The target is the CobW/HypB/UreG nucleotide-binding domain-containing protein from Opitutus sp. ER46.

Target sequence: MPYGPGVSGIRAVSSTPSAPESSPPAALAAGPRCLVLTGTARSGKARWLVDEIRRVQAERPGTRCAVLSAELSPADLKQIAQALPEVALHRLFLPCLCCPGAANLPGEAVKLIESARADWLVVELPVVAATGLLAELTAALHWPREFVVCLDPAWAAARAADTLPPFHALLLQSADRVVSVPR

Starting minibinder sequence: MKYLLKFKNEDETIEVIVNVPSNDGILTDFFKRAKKGDKKAIKDFEELFDDYFANKLGKDPKKFTLESIKEI

The two are predicted to dock like this:
Amino acid sequence: MPYGPGVSGIRAVSSTPSAPESSPPAALAAGPRCLVLTGTARSGKARWLVDEIRRVQAERPGTRCAVLSAELSPADLKQIAQALPEVALHRLFLPCLCCPGAANLPGEAVKLIESARADWLVVELPVVAATGLLAELTAALHWPREFVVCLDPAWAAARAADTLPPFHALLLQSADRVVSVPR
Amino acid sequence: MKYLLKFKNEDETIEVIVNVPSNDGILTDFFKRAKKGDKKAIKDFEELFDDYFANKLGKDPKKFTLESIKEI
């Protein structure tokens, strides 16, 4: 029974903390910072990813970054490895889009953070599966995270013409940031 | 929920299973519209798989058409 009757367990009563800063800051979170990135191949997400990692490293020298990529092309991965040779870059194998937990995204993320001793993880996901995989990551790991969508130029044009399909619009709405890469 | 998608061209059928978590309203809305035969929704839905076809399967996505969607 929650309280018995009407109470759940006995708690220490009225021990008032004497210090105002005894509460931990709500902004401090356990675990590394995580950026979840999605976008079509035409969105420029690979270039954006390189630029963003460089920006973060310039702002916070010594930040160790790692990248876990599900869908970047081999050419994009090579370009990232050449541009950021100090960044640990690992492929997330998605055996199919349908298999929750089959890729073990949370486990692969933990492995990469530990092996690279990373402070910051970028997880690149396919657009069709990004929200589902993000939900898996969030449920398993309480890392501070940001969901970023790189905007396909065709989606931008459709949005400007008020013809953006509902899935695309909802995906953009779900993002913490929507970014565009100059051509 | 799981959906079985069949994509076809003249030579082959490719089956893709998509798991839509119950709390993912984005994909749920798309599957509802596509099952009702909304041609715009079907075309837009096909385009979501272009990168999967090109990058994972090594196939030209423009050669395939979504033939059916079935909840399984």

All structures and binding effects described here were computed, not observed in an experiment.

## Candidate 1: position 56

The first substitution was K to V at position 56, in the binder's second helix, and the predicted verdict was strongly stabilizing for binding. The lysine had only grazed target F93 and L94, whereas the valine rested against target E71. Nearby, binder Y52 gained hydrogen bonds to the backbone of target L94 and P95. A compact side chain may have let this stretch of helix settle more closely. This became the working design.

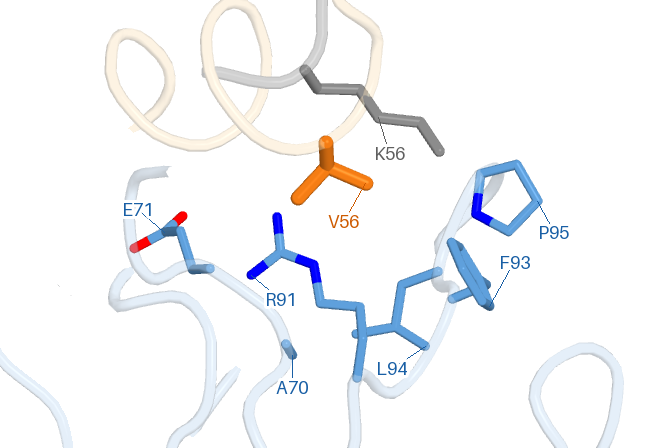
K to V at position 56, with the old side chain in gray, the new one in orange, and target residues including E71, F93 and L94 in blue. The close-ups each come from a single predicted structure, whose polar contacts are dashed; the text counts only contacts that most of the models share.

## Candidate 2: position 51

Applied to the working design, D to W at position 51 was predicted to disfavor binding heavily. The aspartate, on the second helix, had hydrogen-bonded to the backbone of target A41, despite sitting near the like charge of target E71. Tryptophan lost that bond and reached target L94, C96, L97 and P126, with the binder in a different pose. The ring probably could not fit the original arrangement, and D51 stayed.

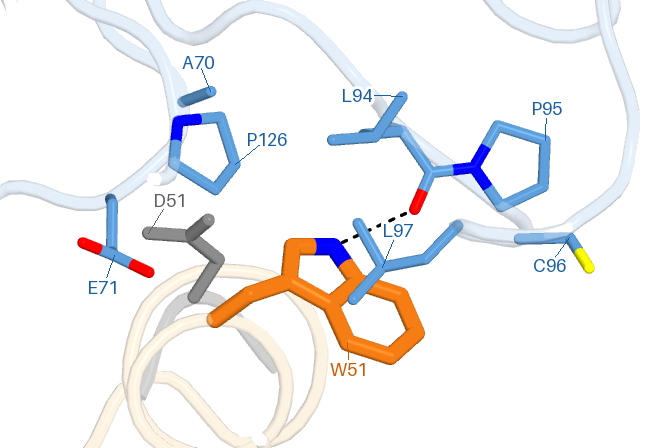
D to W at position 51 near target E71, L94 and L97, with the old binder laid onto the new pose.

## Candidate 3: position 17

Under I to E at position 17, the binder's predicted affinity moved downward. Both side chains lay against target C98 from the binder's second strand, and the glutamate version also made backbone hydrogen bonds with target L97 and C98. The cost of placing a charge beside these nonpolar residues may have outweighed that pairing. The isoleucine was retained.

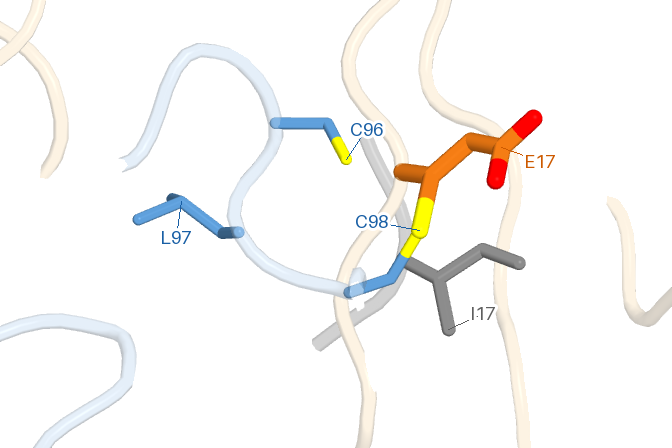
I to E at position 17, beside target C96, L97 and C98.

## Candidate 4: positions 17, 44 and 51

The bottom line on I to A at position 17, D to Q at position 44 and D to W at position 51 was much poorer predicted binding. The alanine let go of target C98, the glutamine kept target P165 and added H168, and the tryptophan again gave up target A41 in an altered pose. Since that tryptophan had been so costly alone, it could account for the result. None of the three was kept.

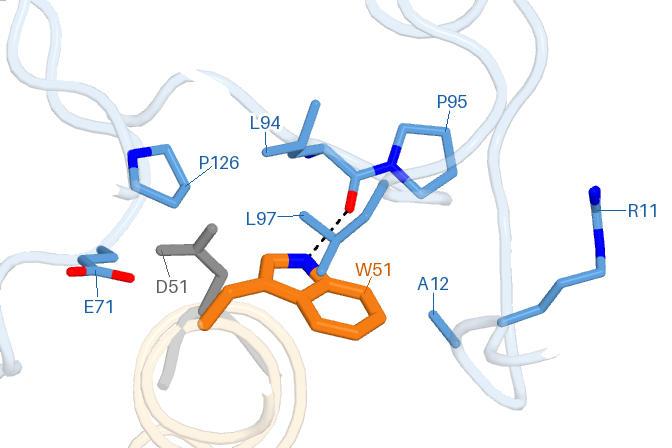
D to W at position 51 near target E71, L94 and P126, with the old binder superimposed on the new pose.

## Candidate 5: position 48

For L to Y at position 48, the computed verdict was strongly destabilizing for binding. From the second helix, the leucine had nestled among target V128, W155, F167 and H168. Tyrosine reached target V127 but lost F167. This largely hydrophobic pocket seemed to suit leucine better than a longer, rigid ring with a polar tip, and the working design stood.

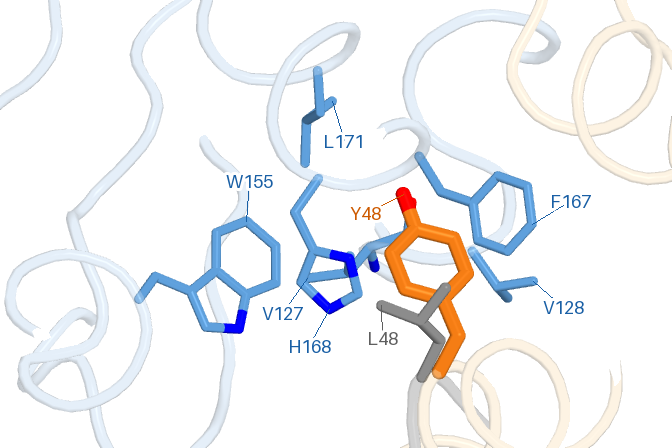
L to Y at position 48, among target V127, V128, W155, F167 and H168.

## Candidate 6: positions 48 and 55

Applied together, L to Y at position 48 and N to Y at position 55 disfavored modelled binding and were dropped. Binder Y48 sat as it had in the previous candidate. Farther along the helix, Y55 gave up the asparagine's hydrogen bond to the backbone of target E71 and met target A41 and P74. The setback was smaller than with Y48 alone, so Y55 may have compensated in part.

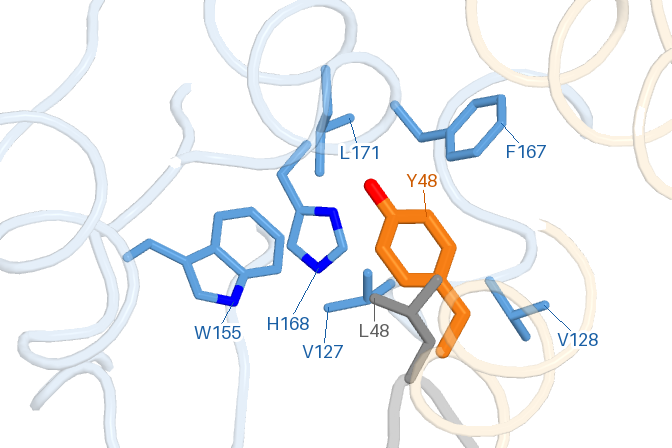
L to Y at position 48, with target V128, W155, F167 and H168 around it.

## Candidate 7: position 21

Under P to G at position 21, predicted affinity hardly moved. The proline, in a binder loop, had leaned on target T131 and G132, while glycine only brushed G132. Binder I17 gained a backbone hydrogen bond with target L97, and binder V18 lost target V128. These shifts may have cancelled out, and the working design kept its proline.

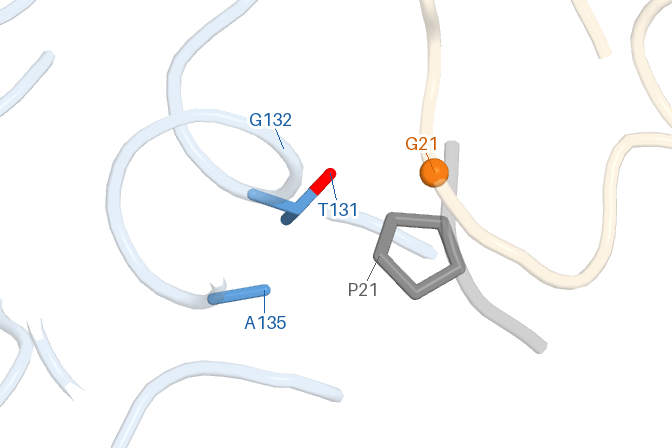
P to G at position 21, next to target T131, G132 and A135.

## Candidate 8: positions 48, 49 and 56

L to M at position 48, F to Y at position 49 and V to A at position 56 added up to far poorer predicted binding. Binder L48 had occupied the pocket by target W155, with F49 against target V128 and V56 against target E71. The altered binder could not be placed reliably, so no new contacts could show which substitution mattered. All were discarded.

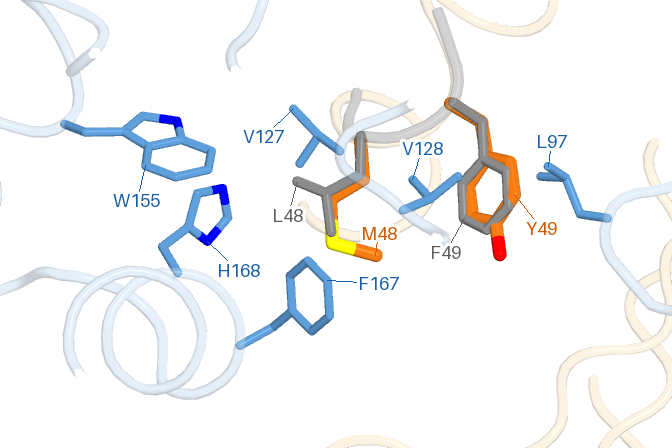
L to M at position 48 and F to Y at position 49, with target L97, V128, W155 and F167.

## Candidate 9: positions 44, 49 and 57

This candidate combined D to S at position 44, F to D at position 49 and L to N at position 57, and the predicted verdict was severely destabilizing for binding. The original second-helix residues had met target P165, V128 and, faintly, P95, respectively. No dependable pose emerged afterward. A charge facing the hydrophobic V128 was a plausible culprit, though it was not tested alone. The working design was unchanged.

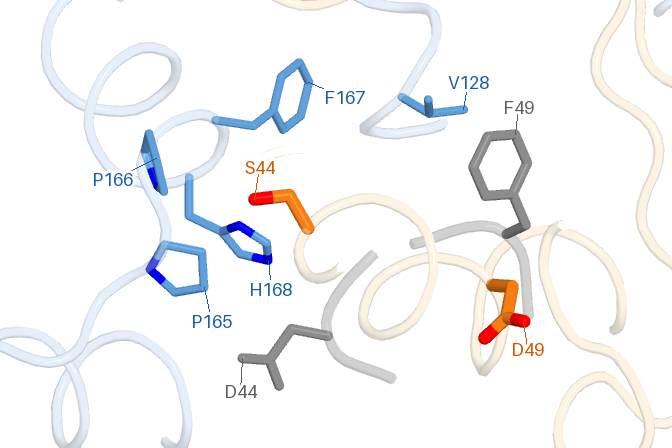
F to D at position 49 and D to S at position 44, with target V128, P165 and F167.

## Candidate 10: positions 18 and 24

Made in the working design, V to L at position 18 and D to Q at position 24 were predicted to favor binding. On the second strand, valine had reached only target V128, while the longer leucine also met L97 and A129. Binder position 24, in a loop, had no lasting contact before or after. Fuller hydrophobic packing was a reasonable explanation, but neither substitution was isolated. Both were carried forward.

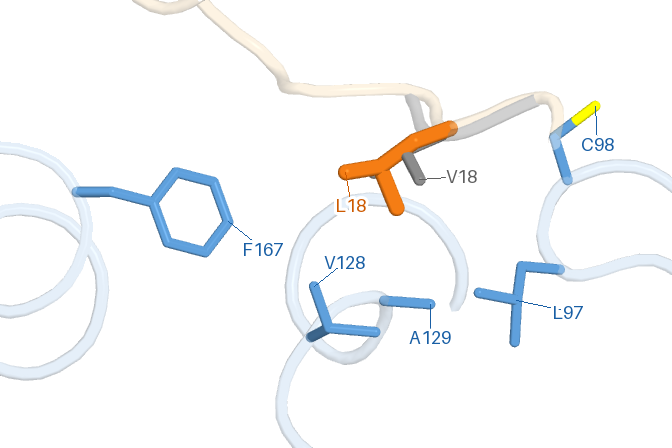
V to L at position 18, alongside target L97, V128 and A129.

## Candidate 11: positions 21 and 45

With P to T at position 21 and F to Y at position 45, computed affinity fell. The loop residue lost its hold on target T131 and G132. On the second helix, tyrosine pressed against target V128 and F167, where phenylalanine had only skimmed F167. Because glycine had been tolerated at position 21, the new hydroxyl in nonpolar surroundings was a suspect, but either substitution could have been responsible. Neither was kept.

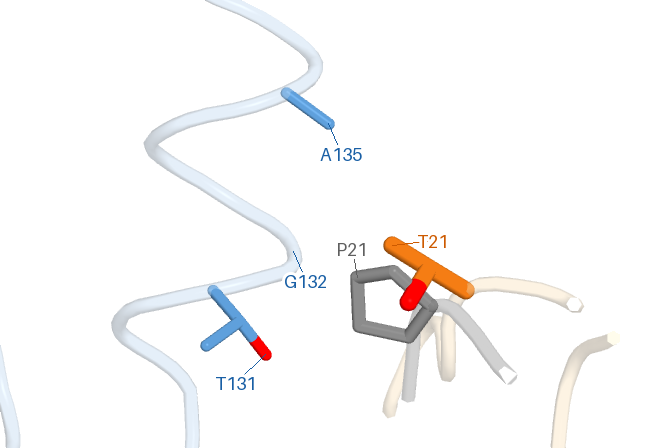
P to T at position 21, near target T131, G132 and A135.

## Candidate 12: position 19

The bottom line on N to P at position 19 was that predicted binding was essentially unaffected. This second-strand asparagine had made only glancing contacts, whereas proline lay against target L97, C98, A129, G132 and L133. Its binder neighbor L18 lost target L97, however, so some packing may simply have changed hands. The working design stayed as it was.

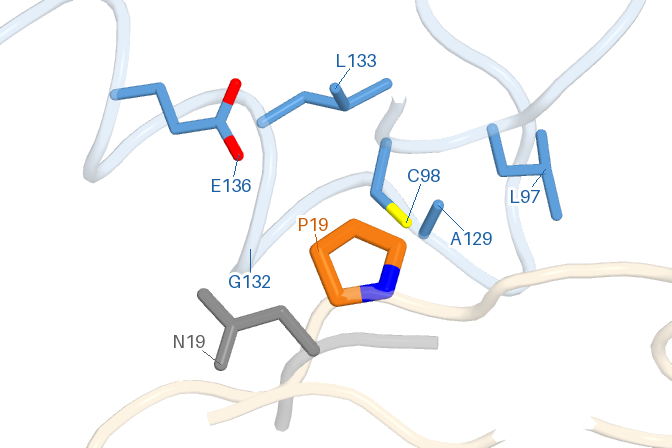
N to P at position 19, among target L97, C98, A129, G132 and L133.

## Candidate 13: position 49

Next came F to G at position 49, with a modelled verdict of destabilizing for binding. The phenylalanine ring had covered target V128, which glycine could scarcely reach. Glycine also tends to loosen helices, so the substitution probably cost both hydrophobic contact and rigidity. F49 remained.

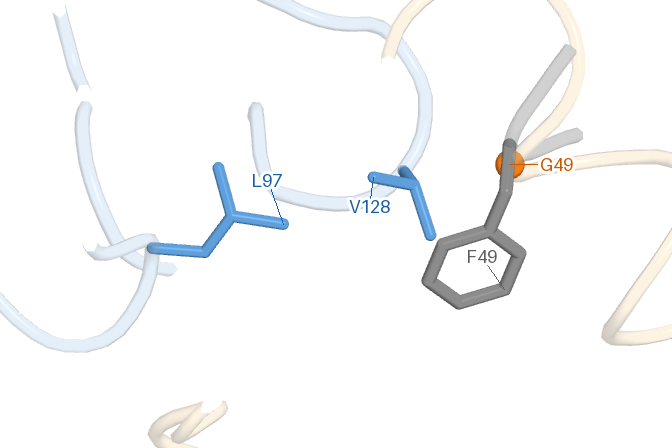
F to G at position 49, opposite target L97 and V128.

## Candidate 14: positions 19, 45 and 53

Applied as a set, N to P at position 19, F to V at position 45 and F to L at position 53 favored predicted binding. The proline touched target C98, while binder V45 and L53 made no persistent target contact. The new contacts appeared on the binder's first helix, where L27 met target L170, and F30 and F31 met target F167, although the second strand lost some of its own.

Proline alone had been neutral, which suggested that one or both smaller side chains helped the helices repack, perhaps in concert with it. All three entered the working design.

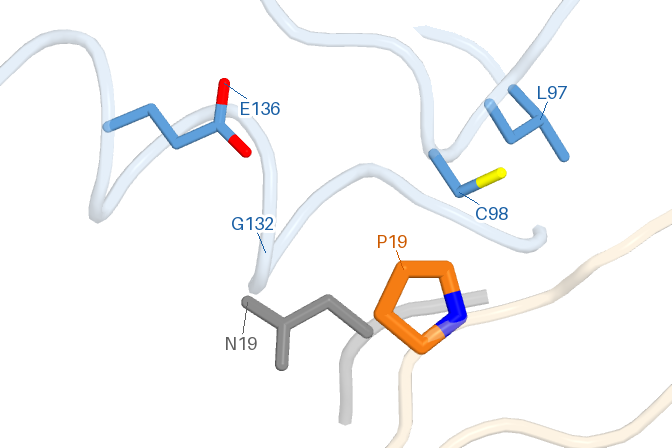
N to P at position 19, with target L97, C98, G132 and E136.

## Candidate 15: positions 24, 49 and 55

Under Q to Y at position 24, F to W at position 49 and N to Y at position 55, expected affinity moved downward. Each larger side chain touched more of the target: Y24 added target T131, W49 added target L97, and Y55 added target A41 and P74. But the asparagine's hydrogen bond to the backbone of target E71 vanished, and the first helix lost contacts with target P166 and F167. Those losses may have outweighed the extra packing, and the set was dropped.

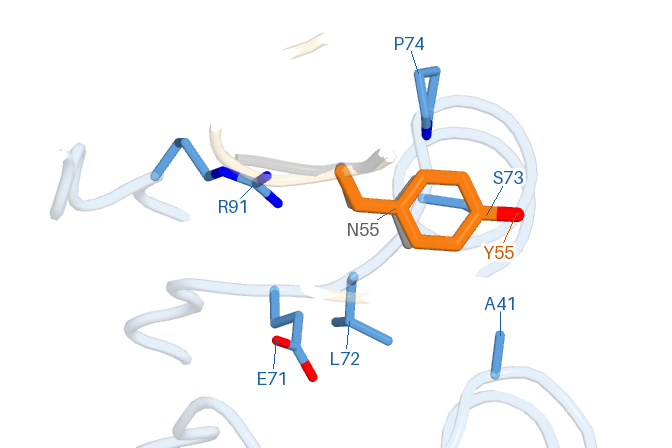
N to Y at position 55, near target A41, E71, S73 and P74.

## Candidate 16: position 30

The upshot of F to H at position 30 was poorer predicted binding. From the first helix, phenylalanine had spread across target P165, P166 and F167. Histidine just grazed P165, and binder F31 also lost target F167. The smaller, more polar ring was apparently a weaker match for this nonpolar patch, and F30 stayed.

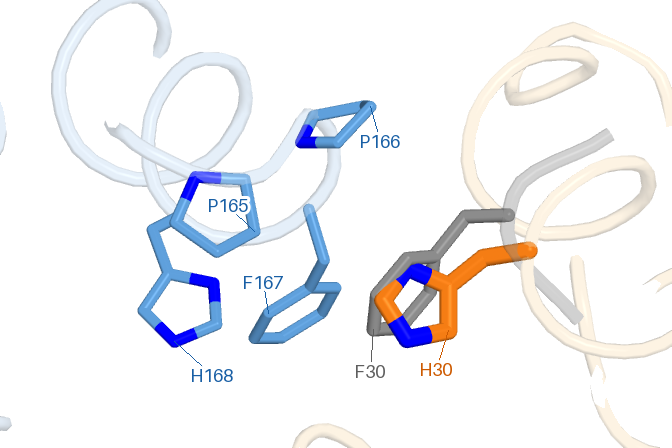
F to H at position 30, beside target P165, P166 and F167.

## Candidate 17: position 52

For Y to R at position 52, on the second helix, the predicted verdict was sharply destabilizing for binding. Arginine preserved the hydrogen bonds to the backbone of target L94 and P95, along with the contact with L97. However, its own backbone no longer bonded to target E71, and the first helix lost contacts with target P166, F167 and L170. The flat ring may have seated the binder in a way that a flexible, charged chain could not. Tyrosine was retained.

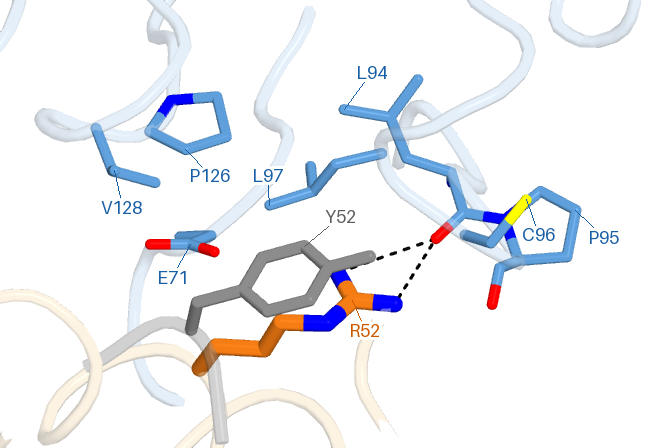
Y to R at position 52, near target E71, L94, P95 and L97.

## Candidate 18: positions 48, 51 and 57

Applied to the working design, L to Q at position 48, D to F at position 51 and L to I at position 57 greatly disfavored computed binding. Glutamine kept target F167 but lost W155 and H168. Phenylalanine met target K45 and E71, without the aspartate's hydrogen bond to A41. Position 57 remained in faint contact with target P95. The first two substitutions seemed the likelier causes, though their effects could not be separated. None was kept.

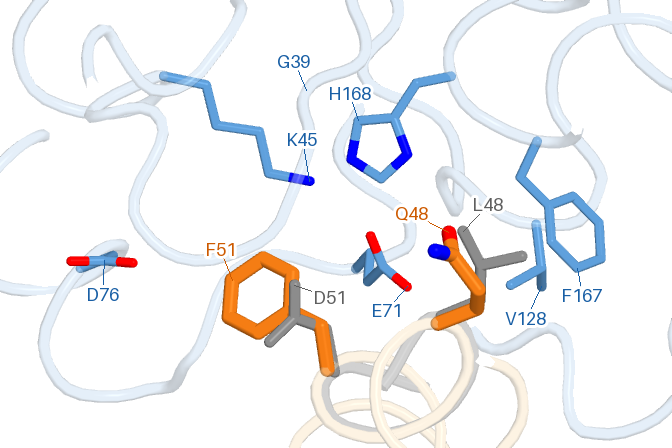
D to F at position 51 and L to Q at position 48, with target K45, E71, F167 and H168.

## The final design

Candidate 14 was the best overall, with far better predicted binding than the start. It carried V to L at position 18, N to P at position 19, D to Q at position 24, F to V at position 45, F to L at position 53 and K to V at position 56.

Final sequence: MKYLLKFKNEDETIEVILPVPSNQGILTDFFKRAKKGDKKAIKDVEELFDDYLANVLGKDPKKFTLESIKEI

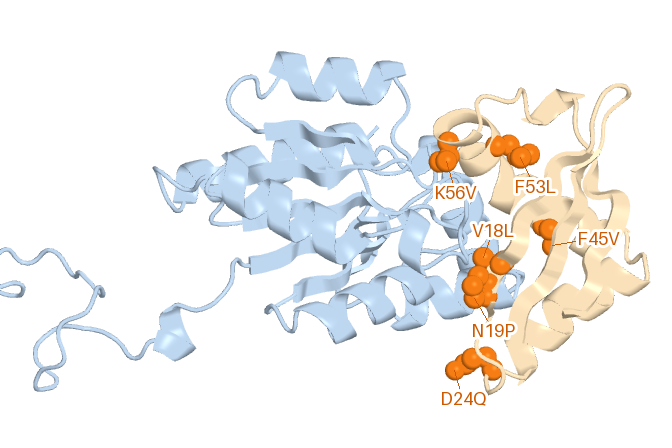
The whole final complex, with the target in pale blue, the binder in pale orange, and side chains that differ from the start as orange spheres.

## What this target wants from a binder

The predictions favored a closely fitted second helix. On its hydrophobic side, that meant leucine at position 48 against target W155, F167 and H168, and phenylalanine at 49 over target V128. Its hydrogen bonds went largely to the target's backbone: from binder D51 to A41, from binder Y52 to L94 and P95, and from binder N55 to E71, although the evidence for needing asparagine was mixed. At position 56, a compact valine was much preferred to lysine.

Around that helix, the predictions favored nonpolar packing. The binder's second strand set I17, L18 and P19 against target C98 and A129, while its first helix laid L27, F30 and F31 over the patch around target F167. Smaller hydrophobic residues at binder positions 45 and 53 did well, though they were tried only together and with P19.

The choices to avoid were bulky rings at 48 or 51, glutamate at 17, histidine at 30, arginine at 52 and removal of the side chain at 49. Touching more of the target was not enough, since several larger residues added contacts in candidates whose predicted binding still fell.